# Minibinder mutations against an Akkermansiaceae ATP-cone protein

The binder covered a mostly helical surface of an ATP-cone domain-containing protein from Akkermansiaceae, where nonpolar side chains lay among glutamate, lysine and arginine residues.

Target sequence: MIAFKNKRPLLQTGHCVISDYDREWLEGVLQQAADEAGVALPFRTEIASAILLYLEEKCPLHAVPLEYLFQRIAGMLRQAGLPRIADHLRVQTPPVVIDLHEMATNSPLPLFFYNELEQHLEHLRRLGLTTYEFAGAESCSKLLGDRRRACPTQRRMLDELNAFLATRQQLAG

Starting binder sequence: MRRRRSFRSRLIEELSEWLESLEEARREARRKGGGDDEDEGFVDMIEFLIKRLRKALEELREQ

The surface comprised target residues from P42 to K58 and from R72 to L82. The 63-residue minibinder met it with two helices and their connecting loop. All structures were modeled, so every effect on binding is a prediction, not a measurement. Each mutant was made from and compared with the baseline, the best binder so far.

## L11R and L49G

L11 in binder helix 1 touched target F43, and L49 in helix 2 touched target E46 and I47. Replacing them with arginine and glycine was predicted to be severely damaging. No reliable bound arrangement emerged. Adding charge beside an aromatic ring and removing a leucine side chain could each have disrupted nonpolar packing.

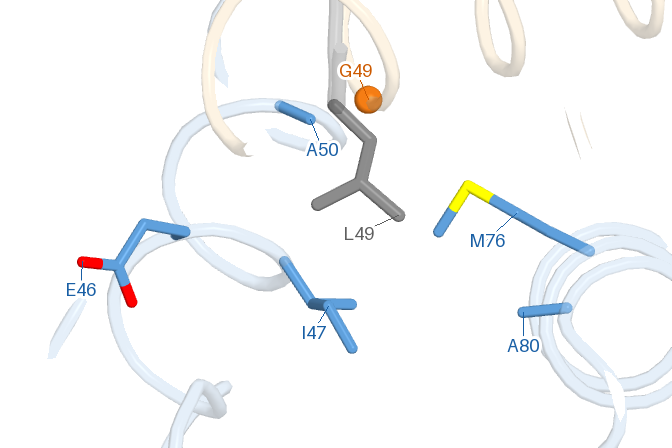
L49G near target E46, I47 and A50, with the old side chain in gray, the new residue in orange and target residues in blue. Only one of the repeated predictions is pictured each time, with dashes for its possible hydrogen bonds; the discussion ignores those that don't recur across predictions.

## F42H and F48M

In helix 2, F42 lay against target R72 and G75, and F48 against target A50, L53, Y54 and K58. The mutations were predicted to be tolerated, and the baseline stayed. H42 kept only target G75, whereas M48 retained the phenylalanine's partners, suggesting that a flexible nonpolar chain could cover that patch.

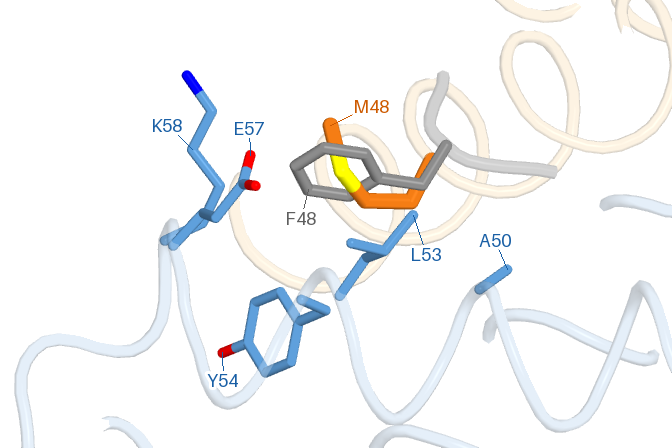
F48M beside target A50, L53, Y54 and K58.

## I46L and L49Y

In helix 2, I46 contacted target M76 and A80, while L49 contacted target E46 and I47. Computed binding went down sharply, and the mutant could not be placed with confidence. Tyrosine may have been too bulky or polar, although altered branching at binder position 46 could also have contributed.

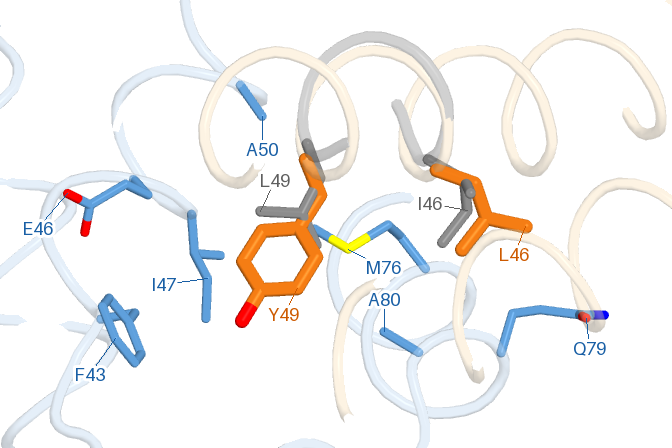
I46L and L49Y overlaid on the baseline pose, near target E46, I47, M76 and A80.

## D44F and L49I

D44 in helix 2 rested against target Y54 and K58, and L49 against target E46 and I47. This mutant was predicted to bind much more weakly. F44 added target L53, and I49 exchanged target E46 for A50. Binder F42 moved from target R72 and G75 to M76, and binder F48 lost target Y54, so disturbed packing along the helix may have outweighed the gains.

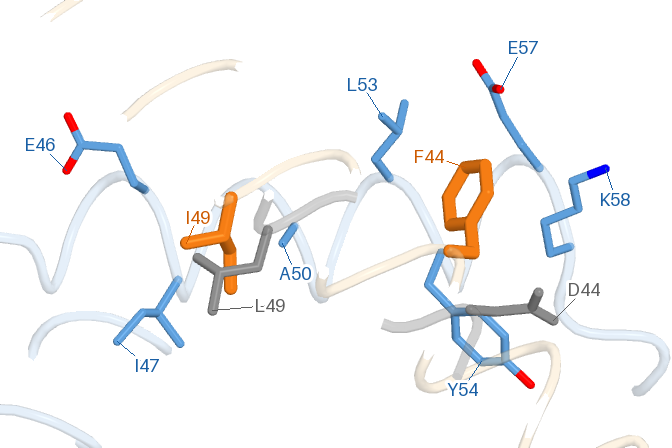
D44F and L49I with target I47, A50, L53, Y54 and K58.

## F48H and L49Q

Binder F48 and L49 together covered target side chains from E46 to K58, including I47, A50 and Y54. With histidine and glutamine in their place, predicted affinity decreased greatly. The model gave no dependable complex, plausibly because polar groups are costly to bury against nonpolar surface.

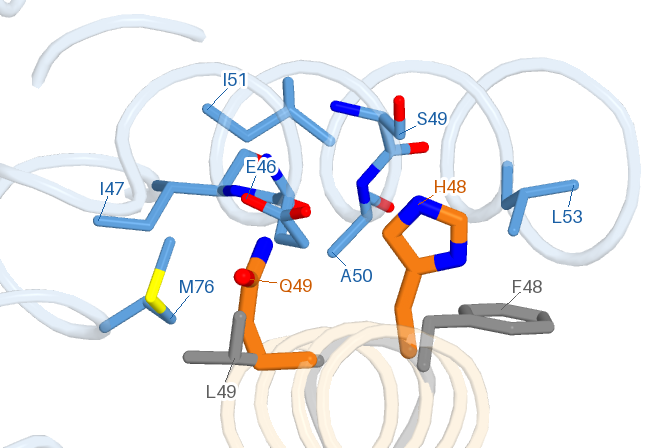
F48H and L49Q superimposed on the baseline pose, near target E46, I47, A50 and L53.

## W18D and E38Y

W18 in helix 1 touched target F43, I47 and L82 and hydrogen-bonded to the target A80 backbone. Loop residue E38 lay against target R72 and hydrogen-bonded to it through its own backbone. The pair was predicted to weaken binding drastically, leaving the binder's placement uncertain. Trading a large indole for a carboxylate seemed the likelier cause, but neither mutation was tested alone.

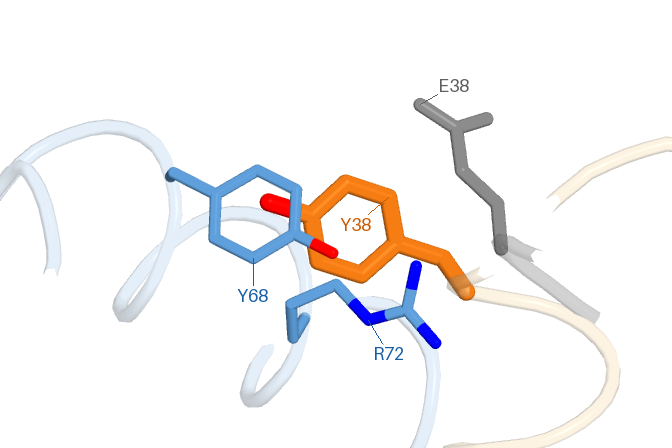
E38Y laid onto the baseline pose, beside target Y68 and R72.

## L15A and E59R

L15 in helix 1 touched target F43, while E59 in helix 2 had no lasting target contact. The mutations were predicted to be advantageous, and both entered the baseline. A15 still reached target F43, and R59 remained without a steady partner. Binder L11 gained target P42, and binder F42 gained target M76. The smaller alanine may have let the helices settle closer, though an effect of the charge reversal could not be excluded.

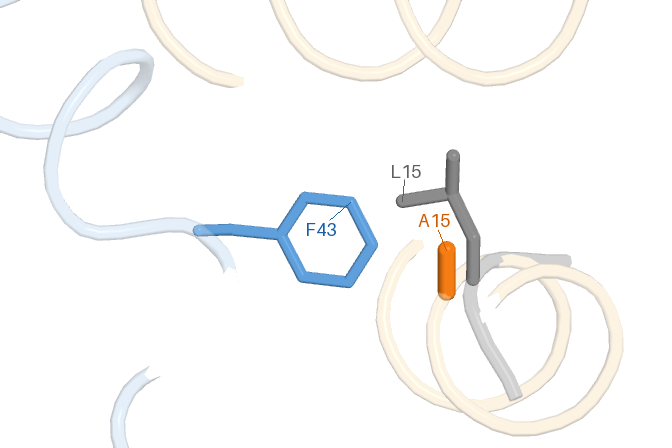
L15A next to target F43.

## A25V and R52F

A25 in helix 1 grazed target Q79, and R52 in helix 2 lay across target E46, S49 and L53. Computed binding went up, and both mutations were carried forward. V25 stayed marginal, while F52 kept the arginine's partners and added target A50. Binder F48 lost a contact with target E57. The ring probably suited this partly nonpolar patch better than a charged group, although its contribution was not isolated.

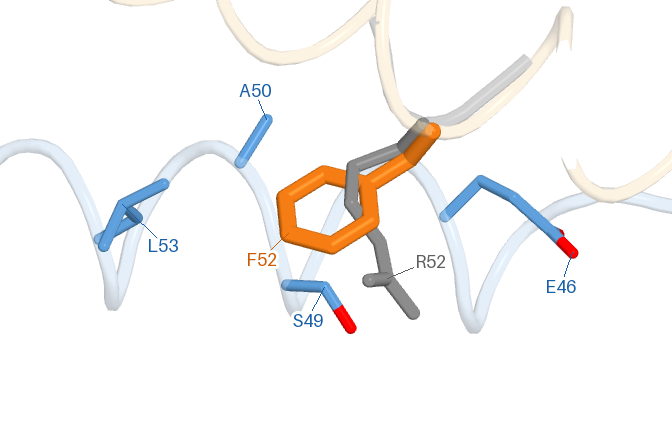
R52F against target E46, S49, A50 and L53.

## D44F and L49I on the updated baseline

Binder D44 still touched target Y54 and K58, and binder L49 target E46 and I47. This time the pair left predicted affinity about unchanged, and it was not adopted. F44 again added target L53, and I49 met target I47, A50 and M76. Binder F48 lost target Y54 and K58, but new salt bridges, from binder E38 to target R72 and binder E40 to target K58, may have compensated. The pair's effect apparently depended on the surrounding sequence.

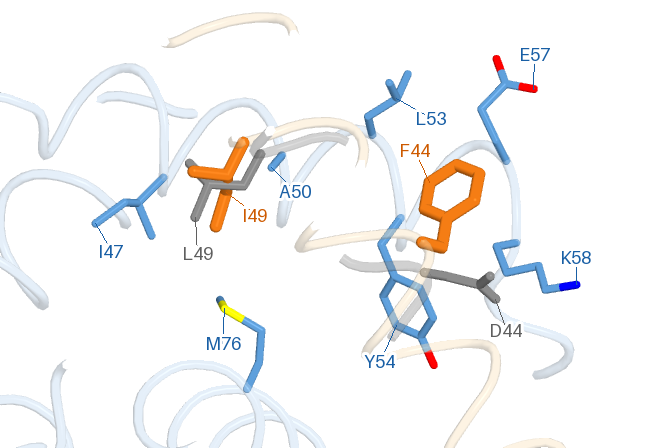
D44F and L49I among target I47, A50, Y54, K58 and M76.

## L11G and I46Y

Binder L11 contacted target P42 and F43, and binder I46 contacted target M76. The mutant was predicted to bind far more weakly. Y46 extended to target Q79 and A80, but G11 scarcely reached target F43. Lost leucine packing and glycine's tendency to destabilize helices were plausible causes, as was crowding by tyrosine.

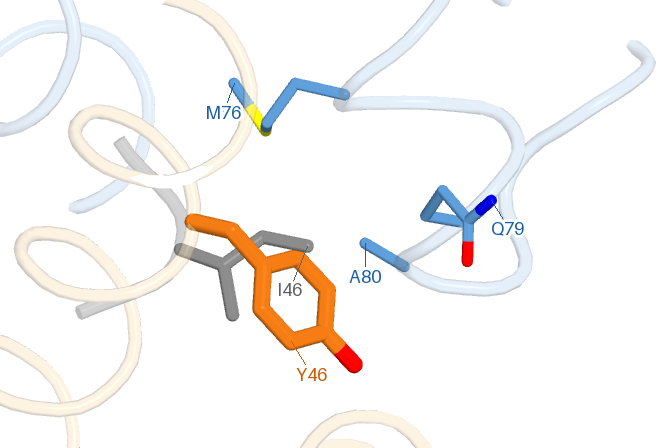
I46Y near target M76, Q79 and A80.

## D44S and F48Y

Binder D44 and F48 shared target Y54 and K58, with F48 also covering target A50 and L53. Computed binding held steady, and the baseline was retained. S44 lost target Y54, while Y48 preserved the ring's contacts, suggesting that the aspartate was dispensable and the added hydroxyl had room.

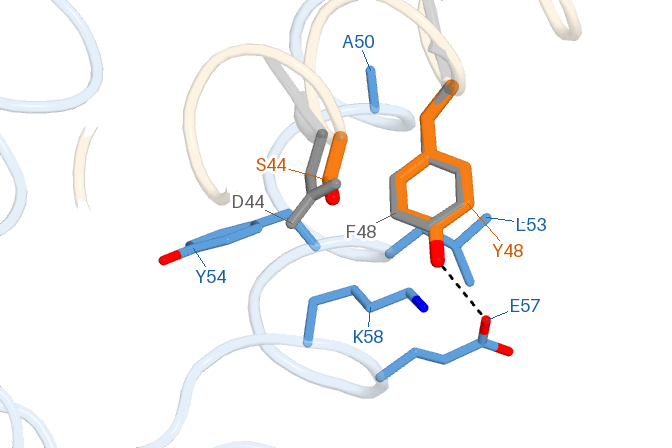
D44S and F48Y beside target A50, L53, Y54 and K58.

## L49F and A56R

In helix 2, L49 touched target E46 and I47, and A56 touched target F43 and E46. The mutations were predicted to weaken binding. Both positions kept their partners, and R56 formed a salt bridge with target E46. However, binder W18 lost target I47 and binder L60 lost target F43, as though the larger side chains had pushed neighboring packing apart.

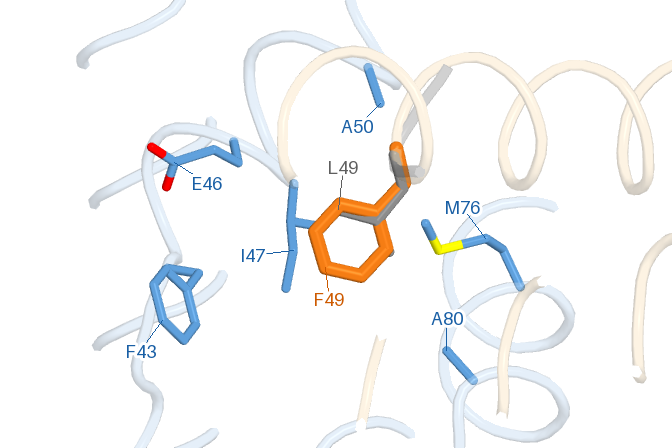
L49F surrounded by target F43, E46, I47 and M76.

## I46V and L53F

In binder helix 2, I46 met target M76 and L53 met target F43. Predicted affinity decreased steeply. V46 had no persistent contact, while F53 added target I47. Binder W18 lost target F43 and its hydrogen bond to target A80, and binder L22 also left A80. The new ring may have displaced the tryptophan, compounding the valine's shorter reach.

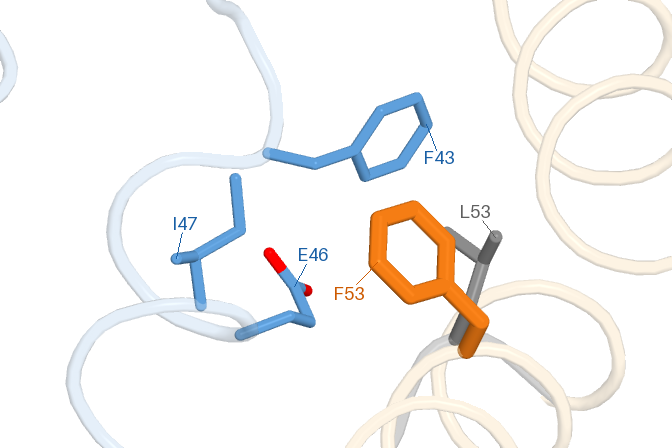
Binder L53F near target F43, E46 and I47.

## V25T and E40K

V25 in helix 1 only brushed target Q79, as loop residue E40 did target R72. The pair was predicted to be tolerated but was not kept. T25 remained peripheral and K40 had no stable partner, which probably explained why polarity and charge mattered little here.

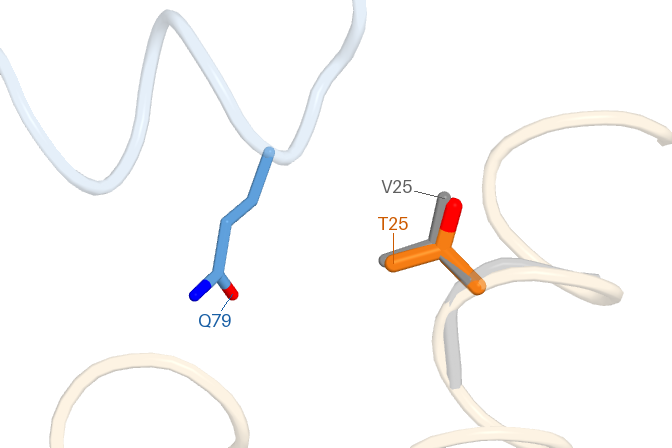
V25T beside target Q79.

## F48Y and F52L

Binder F48 covered target A50, L53, Y54 and K58, and binder F52 covered target E46, S49, A50 and L53. The mutant was predicted to bind about as tightly as the baseline, which stood. Y48 gained a hydrogen bond to target E57, while L52 lost target L53. These changes may have been minor or may have offset each other.

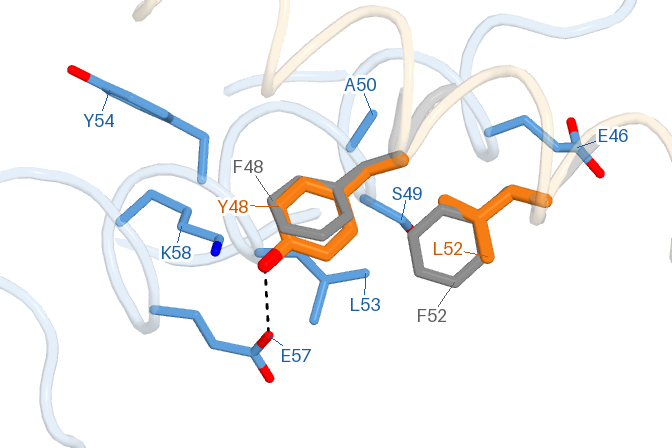
F48Y and F52L with target E46, S49, A50, L53 and E57.

## L22M and D44A

L22 in helix 1 rested on target A80, and D44 in helix 2 on target Y54 and K58. Computed binding went down. M22 kept its partner, while A44 lost target Y54. Serine had lost the same contact in a tolerated mutant, so the contacts alone did not explain the decline.

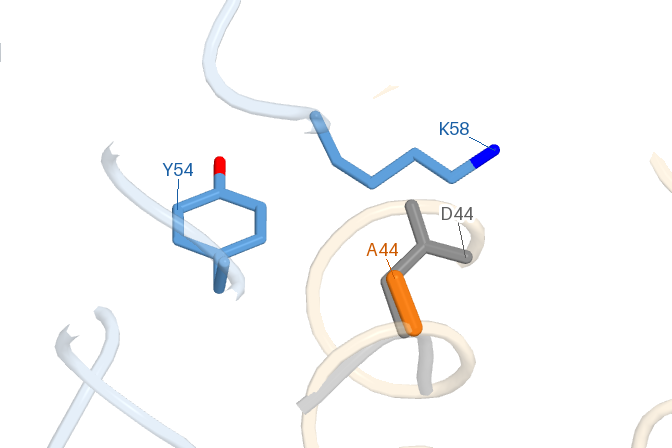
D44A next to target Y54 and K58.

## The design with L15A, A25V, R52F and E59R

The best design carried these four mutations. It was predicted to bind more tightly than the starting binder, with a confidently modeled interface.

Final binder sequence: MRRRRSFRSRLIEEASEWLESLEEVRREARRKGGGDDEDEGFVDMIEFLIKFLRKALERLREQ

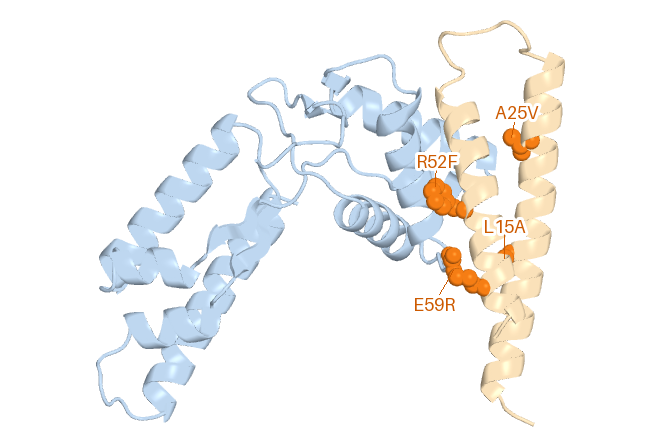
The final complex, with the target in pale blue, the binder in pale orange and side chains differing from the start as orange spheres.

The predictions favored a closely fitted nonpolar face. Binder L11, A15, W18, L53, A56 and L60 gathered around target F43, with W18 also hydrogen-bonding to the target A80 backbone. Binder F42, M45 and I46 covered target M76, while binder F48, L49 and F52 followed the target helix bearing I47, A50 and Y54.

Because mutations came in pairs, preferences at single binder positions remained inferences. The models favored leucine at 11, a small residue at 15, tryptophan at 18 and isoleucine at 46. Position 48 accepted phenylalanine, tyrosine or methionine, and 52 accepted phenylalanine or leucine. Leucine was the safest choice at 49, where isoleucine was tolerated in only one background, whereas 25 and 40 allowed polar substitutions. The predictions argued against glycine or polar residues at 11, 18 and 49, and against extra bulk at 46, 49, 53 and 56, even when it brought new contacts.